Scientist: The target is a bacterial ferredoxin: MVSSSMTSQEIEACIKACLDCHQVCTEMVMHCLKQGGEHVEPSHIQAMLDCAEICQTSAHFMLRRSPLHGRTCEVCAEACERCASECGRFDDERMKACADACRTCARACRDAAPIALAA

The starting binder is a nanobody, numbered sequentially along its chain: QVQLVESGGGLVQVGGSLRLSCVVSGSISSTYVAGWYRQAPGKRREMVADILASGYTAYAGSVKGRFTISRDNAKKTSYLQMNNVKPEDTGVYYCRLEEDEDYWGQGTQVTVSS

Co-folded model of the target and the binder:
Amino acid sequence: MVSSSMTSQEIEACIKACLDCHQVCTEMVMHCLKQGGEHVEPSHIQAMLDCAEICQTSAHFMLRRSPLHGRTCEVCAEACERCASECGRFDDERMKACADACRTCARACRDAAPIALAA
Amino acid sequence: QVQLVESGGGLVQVGGSLRLSCVVSGSISSTYVAGWYRQAPGKRREMVADILASGYTAYAGSVKGRFTISRDNAKKTSYLQMNNVKPEDTGVYYCRLEEDEDYWGQGTQVTVSS
Repeated sequence: MVSSSMTSQEIEACIKACLDCHQVCTEMVMHCLKQGGEHVEPSHIQAMLDCAEICQTSAHFMLRRSPLHGRTCEVCAEACERCASECGRFDDERMKACADACRTCARACRDAAPIALAA
Repeated sequence: QVQLVESGGGLVQVGGSLRLSCVVSGSISSTYVAGWYRQAPGKRREMVADILASGYTAYAGSVKGRFTISRDNAKKTSYLQMNNVKPEDTGVYYCRLEEDEDYWGQGTQVTVSS
């Protein structure tokens, strides 16, 4: 049985990871557009945009304690994993930092997804 | 205990093909990310390819179109099919499994000769 304080800590960590990942992925789209070449491949840009969008949505669902947050966290975890793998294709430090942020968020979302929330 | 064992490395001629395998032993969740990395002498270890449990794949630009990553979840095995190999592909290839923790294999040498 998950207590309120344990649930709050795990959910709070996931909210923070999602908001951080949202910011990083949004900024990285602009970085990639400036780089050109392989950085602007549709699958690469799509992965970052998807990750940024679902991370913001997941954070909002958790903040209002929506009982649907588990589903959005599951989608968020997949999107973050895809984004991390796409960022990992590149060797520069900004892309590596983005990949790390996405991996952290994916793990947090998988931990948070099974936790029941009520308003 | 989770352990990763690579196999399939060796000598291959330029333009040839080689298939690497990574067998996972131990208890793992079904949601892990399987990957292949490589390291040439004097260089950093670099990502070659990832495959997610969902089947999503991502490749380094230098190997895209020539290498294919796949996985067999029932056998707890990932594969890297290396086609049309180039001298630049020479290095030690490591399998990686990302779950709650990162797991790495011991590495298998691939040498591309002309």

Where does it sit?

Colleague: On a mostly helical, highly charged face. The binder's CDR2 lies against the target's Glu78, Glu81, Arg82, Ser85, Glu86 and Arg89, while its acidic CDR3 meets the target's Arg103 and Arg107. The structures here are models, so every effect on binding is computed, not measured.

Scientist: Take arginine 96 to lysine, in CDR3. The arginine sits near a like charge, the target's Arg103. Is the mutation likely to harm binding?

Colleague: Yes, the predicted harm is large, and the mutant has no reliable pose. Both residues are positive, so arginine's reach or flat guanidinium group may matter, though the contacts don't show how. Arg96 stays.

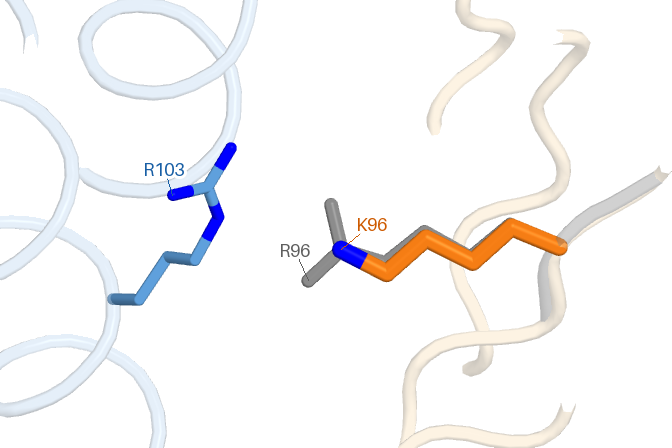
Arginine 96 to lysine, overlaid on the earlier pose near the target's Arg103, with the old side chain gray, the new one orange and target residues blue. Only one of the repeated predictions is pictured each time, with dashes for its possible hydrogen bonds; the text counts only contacts that most of the models share.

Scientist: Next, valine 33 to isoleucine in CDR1, with glutamate 99 to tyrosine in CDR3. The valine grazes the target's Glu81 and Ser85, and the glutamate's backbone hydrogen-bonds to its Arg107. A gain or a loss?

Colleague: A predicted gain, making this the best design so far. Ile33 packs against the target's Glu81, while Tyr99 only brushes its Arg107. Isoleucine's extra carbon may fill a gap, but neither mutation can be credited separately.

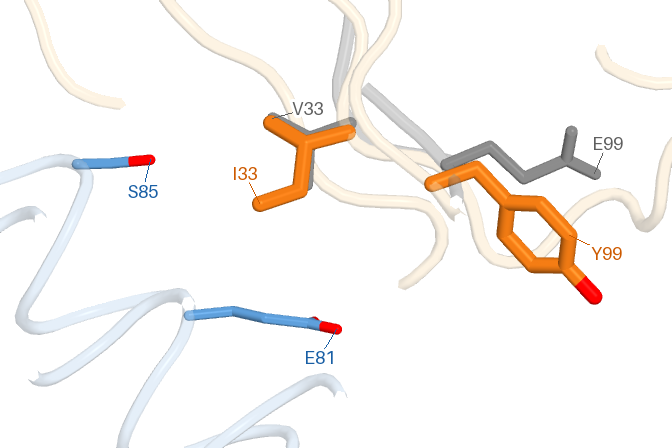
Valine 33 to isoleucine and glutamate 99 to tyrosine, with the target's Glu81 and Ser85.

Scientist: In CDR3, Glu98 packs against the target's Arg103 and forms salt bridges with that residue and Arg107. How does glutamate 98 to aspartate rank against the best design so far?

Colleague: The mutant appears stronger in the prediction and is carried forward. Asp98 keeps those contacts, the binder's Arg96 now packs against the target's Arg103, and Tyr99 gains a backbone hydrogen bond to the target's Arg107. The shorter side chain may let the loop settle closer.

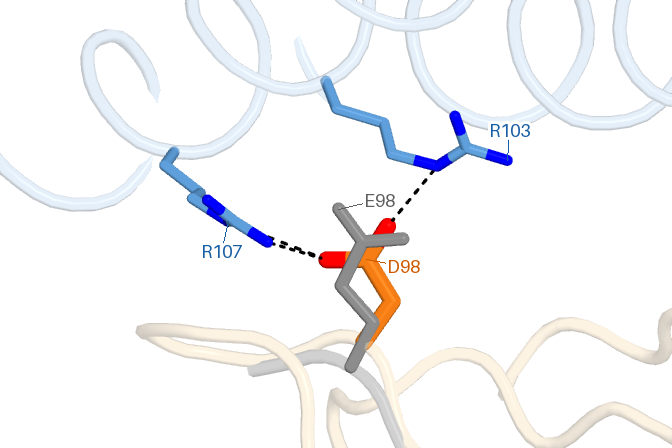
Glutamate 98 to aspartate, with the target's Arg103 and Arg107.

Scientist: Now aspartate 50 to serine and tyrosine 59 to tryptophan, both in CDR2. The aspartate packs against and hydrogen-bonds to the target's Ser85, and the tyrosine's backbone bonds to its Arg89. True or false: this mutant would outperform the best design so far.

Colleague: False, it is predicted to underperform and is dropped. Trp59 keeps the backbone bond, but Ser50 hardly reaches the target's Ser85. Among other shifts, the binder's Arg44 and Asp102 lose salt bridges to the target's Glu93 and Arg107. Losing the bond to Ser85 is a plausible cause, though tryptophan's bulk could contribute.

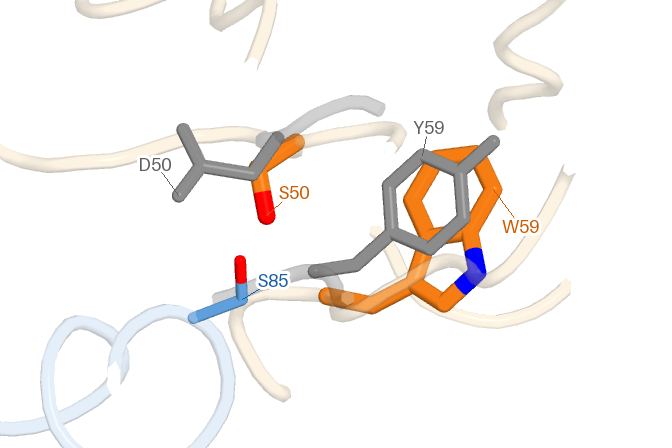
Aspartate 50 to serine and tyrosine 59 to tryptophan, with the target's Ser85.

Scientist: Consider aspartate 98 to leucine with aspartate 100 to tyrosine, in CDR3. The first bridges the target's Arg103 and Arg107, and the second skims Arg107. Is that likely to be harmful?

Colleague: No, likely neutral, so both aspartates stay. Leu98 still packs against the target's Arg103, but its salt bridges go, as does the binder's Asp102 bridge. Tyr100 packs against the target's Arg107 and Asp111 and hydrogen-bonds to the latter. Those contacts may offset the lost charge pairs.

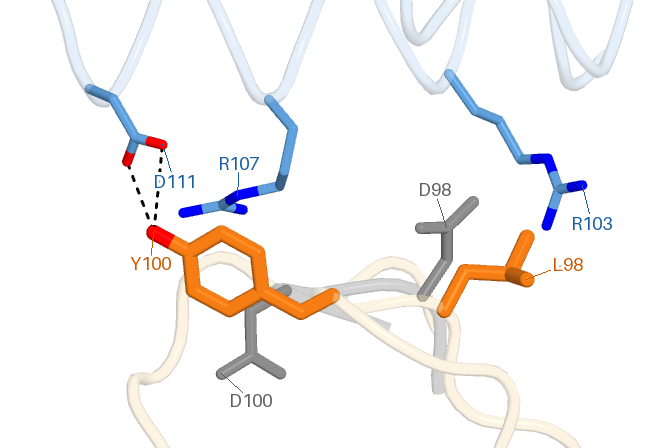
Aspartate 98 to leucine and aspartate 100 to tyrosine, with the target's Arg103, Arg107 and Asp111.

Scientist: Would glutamate 101 to aspartate be a gain or a loss? This CDR3 residue has only marginal contact with the target's Arg107.

Colleague: Neither one, by the prediction, and Glu101 remains. Aspartate makes the same faint contact with the same charge, so length probably matters little here.

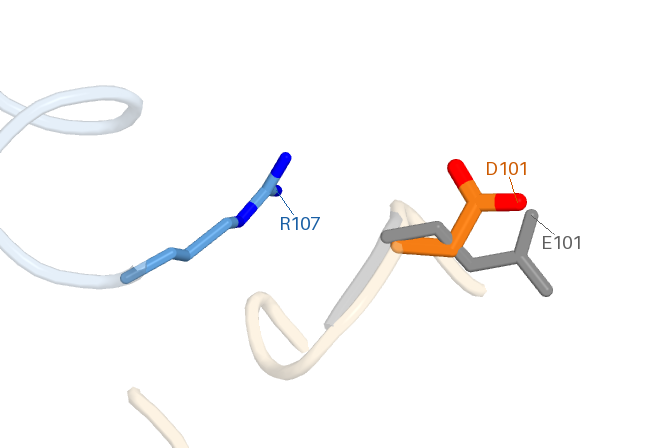
Glutamate 101 to aspartate, with the target's Arg107.

Scientist: In CDR2, Tyr56 rests on the target's Arg82 and Glu86 and hydrogen-bonds to Glu86. With tyrosine 56 to leucine, which design should bind more strongly?

Colleague: The best design so far, by a wide predicted margin. The mutant docks differently, with Leu56 against the target's Val24 and Ala97. Leucine has neither a flat ring to lay on the arginine nor a hydroxyl for the glutamate, which probably undermines the original pose.

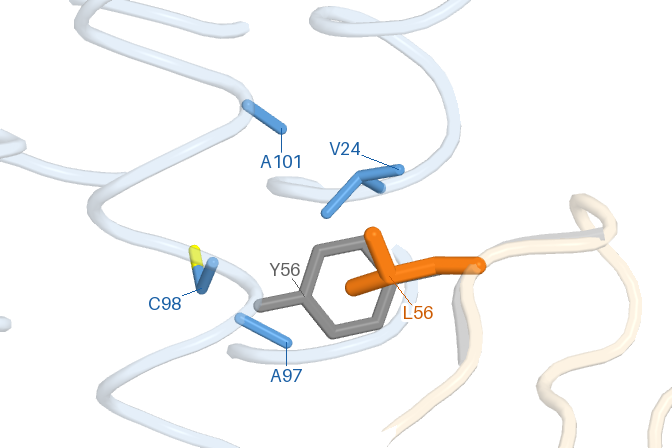
Tyrosine 56 to leucine, with the earlier binder overlaid on the mutant's pose and the target's Val24, Ala97, Cys98 and Ala101 drawn.

Scientist: Leu52, also in CDR2, packs against the target's Glu81 and Arg82. True or false: leucine 52 to phenylalanine would outperform the best design so far.

Colleague: False, it is predicted to do far worse, with no dependable pose. Leucine probably fits the carbon stretches of those charged side chains, where a rigid ring may be too large. Leu52 stays.

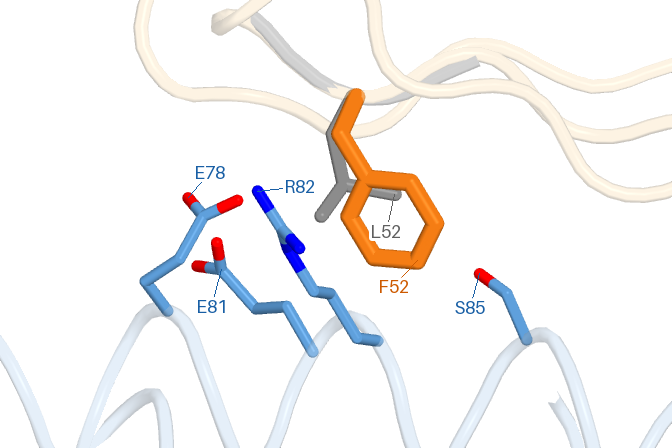
Leucine 52 to phenylalanine, overlaid on the earlier pose, with the target's Glu78, Glu81, Arg82 and Ser85.

Scientist: Is threonine 57 to phenylalanine likely to hurt? This CDR2 threonine just grazes the target's Glu86.

Colleague: Yes, the predicted loss is large, and no convincing pose emerges. So light a contact doesn't explain that. The threonine, which is kept, may help shape CDR2.

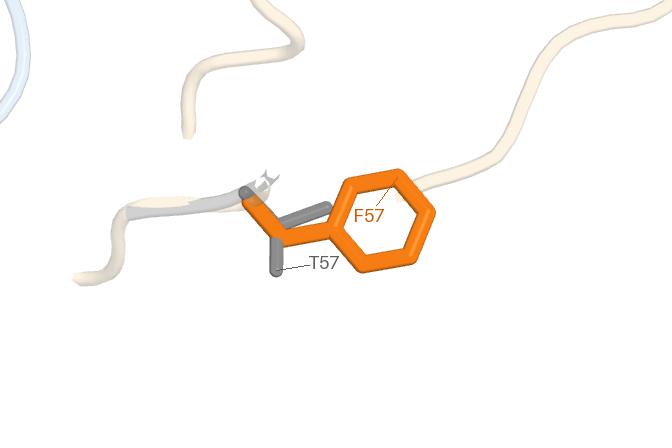
Threonine 57 to phenylalanine, overlaid on the earlier pose, with no target residue close enough to draw.

Scientist: What about tyrosine 59 to phenylalanine, where the CDR2 backbone hydrogen-bonds to the target's Arg89? A gain or a loss?

Colleague: Neither is predicted, so the tyrosine stays. The bond survives, as it does with tryptophan, although the binder's Ala58 stops packing against the target's Glu86. The hydroxyl seems dispensable, which fits a contact made through the backbone.

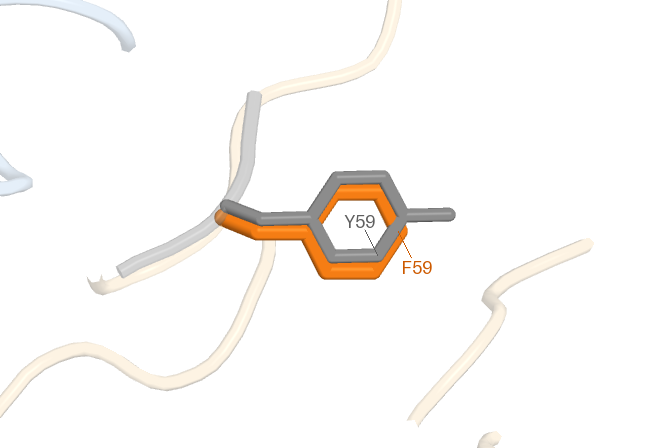
Tyrosine 59 to phenylalanine, with no target residue close enough to draw.

Scientist: Rank leucine 52 to serine against the best design so far, where the leucine lies on the target's Glu81 and Arg82.

Colleague: The leucine version is predicted to bind far more strongly and is retained. The mutant's pose is uncertain. Small, polar serine presumably cannot supply the packing. Together with phenylalanine, it suggests that this spot needs a nonpolar side chain of a particular size and shape.

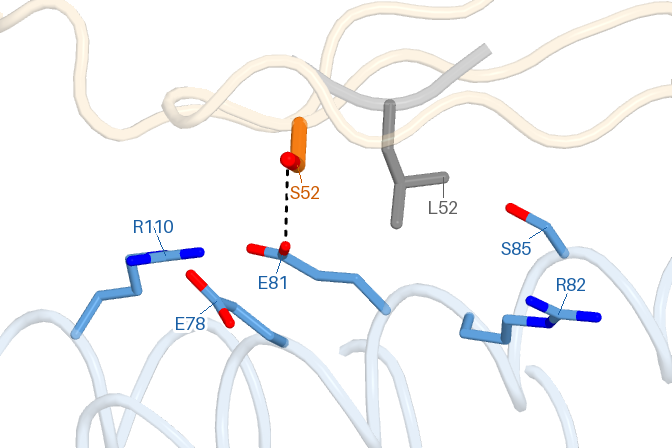
Leucine 52 to serine, with the target's Glu78, Glu81, Arg82, Ser85 and Arg110.

Scientist: Ala58 in CDR2 nestles against the target's Ser85, Glu86 and Arg89. True or false: alanine 58 to threonine would improve binding.

Colleague: False, it is predicted to fall far behind and is discarded. Thr58 keeps that packing and adds a hydrogen bond to the target's Ser85. However, the binder's Met47 loses its packing on the target's Gly88, Tyr56 its packing on Glu86, and Arg44 its bridge to Glu93. The branched side chain may wedge the surfaces apart.

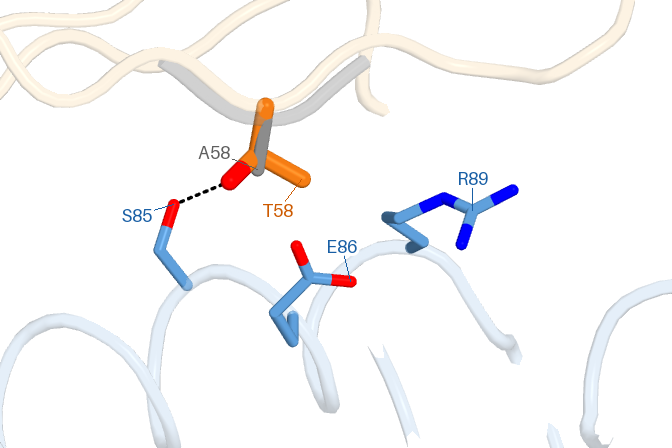
Alanine 58 to threonine, with the target's Ser85, Glu86 and Arg89.

Scientist: Is aspartate 100 to isoleucine likely to be harmful? That CDR3 aspartate scarcely meets the target's Arg107.

Colleague: Yes, severely so in the prediction, and Asp100 stays. Isoleucine makes equally little contact, so the contacts offer no explanation. Charge alone seems insufficient, since the double mutant with tyrosine here ties. Branching beside the backbone might strain the loop.

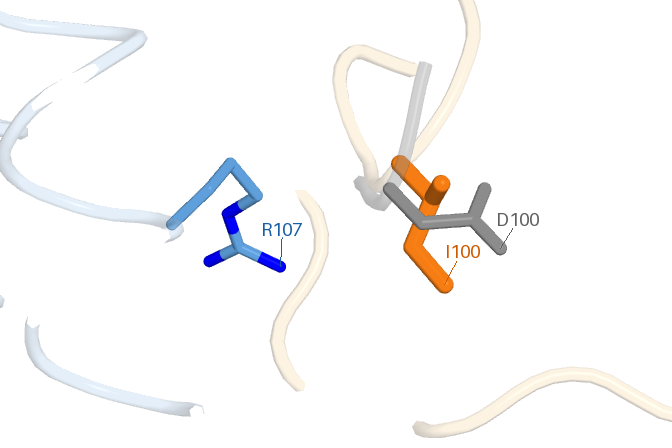
Aspartate 100 to isoleucine, with the target's Arg107.

Scientist: In CDR1, Ile33 packs against the target's Glu81. Would isoleucine 33 to leucine be a gain or a loss?

Colleague: A large predicted loss, so isoleucine is kept. Leu33 only brushes the target's Glu81 and Ser85, and the binder's Arg44 and Arg96 lose contacts elsewhere. Valine and isoleucine both branch next to the backbone, while leucine branches farther out, so shape probably counts here.

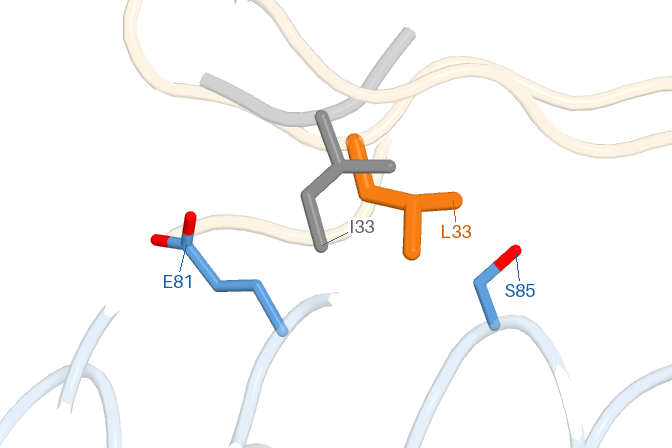
Isoleucine 33 to leucine, with the target's Glu81 and Ser85.

Scientist: Now tyrosine 56 to asparagine with glutamate 101 to aspartate. The CDR2 tyrosine engages the target's Arg82 and Glu86, and the CDR3 glutamate skims its Arg107. How does the mutant rank?

Colleague: Far below the best design so far in predicted binding, with no trustworthy pose, so it is set aside. The mutation at 101 looks neutral alone, which points to position 56. Asparagine can hydrogen-bond but, like leucine, lacks tyrosine's ring and reach.

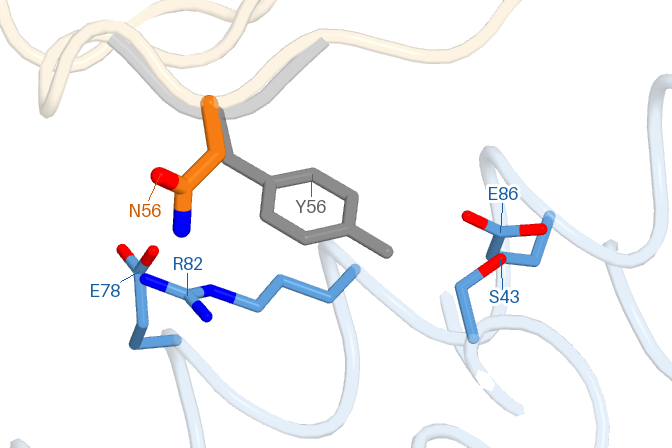
Tyrosine 56 to asparagine, overlaid on the earlier pose, with the target's Ser43, Glu78, Arg82 and Glu86.

Scientist: Thr31 in CDR1 lightly touches the target's Glu81 and Arg110. True or false: threonine 31 to arginine would outperform the best design so far.

Colleague: True, it is predicted to do better and takes over that place. Arg31 forms a salt bridge with the target's Glu74 and packs against its Arg110. The binder's Tyr99 also gains packing and a backbone hydrogen bond with Arg110. Arginine's reach to a new acidic partner probably helps, and the gain comes despite lost contacts at the binder's Arg44, Ala58 and Arg96.

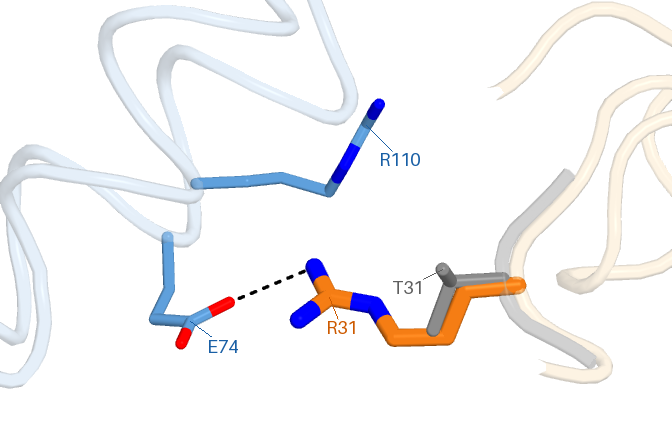
Threonine 31 to arginine, with the target's Glu74 and Arg110.

Scientist: With Arg31 in place, is leucine 52 to phenylalanine likely to be harmful? The leucine still packs against the target's Glu81 and Arg82.

Colleague: Yes, the predicted loss is again large, with no reliable pose, so leucine stays. The added salt bridge apparently cannot make up for a poor fit in CDR2.

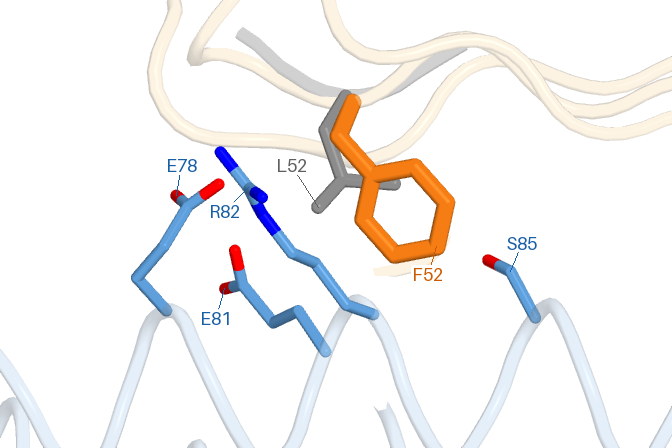
Leucine 52 to phenylalanine, overlaid on the earlier pose, with the target's Glu78, Glu81, Arg82 and Ser85.

Scientist: Which design is best overall?

Colleague: The one carrying threonine 31 to arginine, valine 33 to isoleucine, glutamate 98 to aspartate and glutamate 99 to tyrosine. It is predicted to bind far better than the starting design, with a confidently modelled interface.

Its sequence is: QVQLVESGGGLVQVGGSLRLSCVVSGSISSRYIAGWYRQAPGKRREMVADILASGYTAYAGSVKGRFTISRDNAKKTSYLQMNNVKPEDTGVYYCRLDYDEDYWGQGTQVTVSS

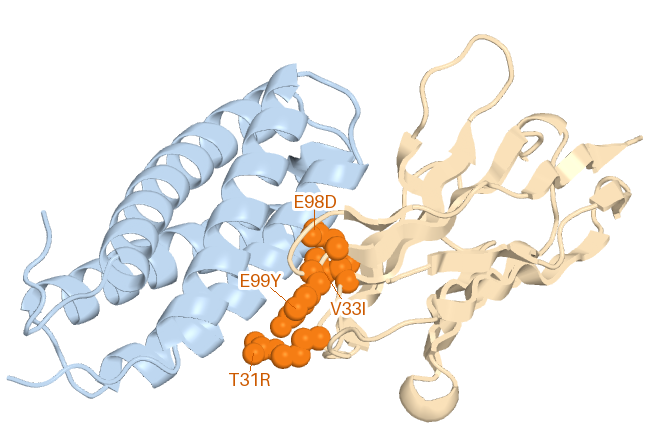
The whole final complex, with the target pale blue, the binder pale orange and side chains that differ from the start as orange spheres.

Scientist: So what does this target want from a binder?

Colleague: The predictions favor a closely fitted CDR2: a medium-sized nonpolar Leu52 on the target's Glu81 and Arg82, an aromatic Tyr56 whose hydroxyl reaches its Glu86, a small Ala58, and probably Asp50 bonding to its Ser85. In CDR1, they favor isoleucine over leucine at 33, and a long, positive Arg31 reaching the target's Glu74. In CDR3, they favor Arg96 over lysine and a short, acidic Asp98 facing the target's Arg103 and Arg107, with Tyr99 against its Arg110.

Conservative swaps look tolerated at the binder's 59 and 101. The predictions argue against resizing 52, removing the ring at 56, adding bulk at 57 or 58, and placing isoleucine at 100. Even a residue with little target contact may not be free to change.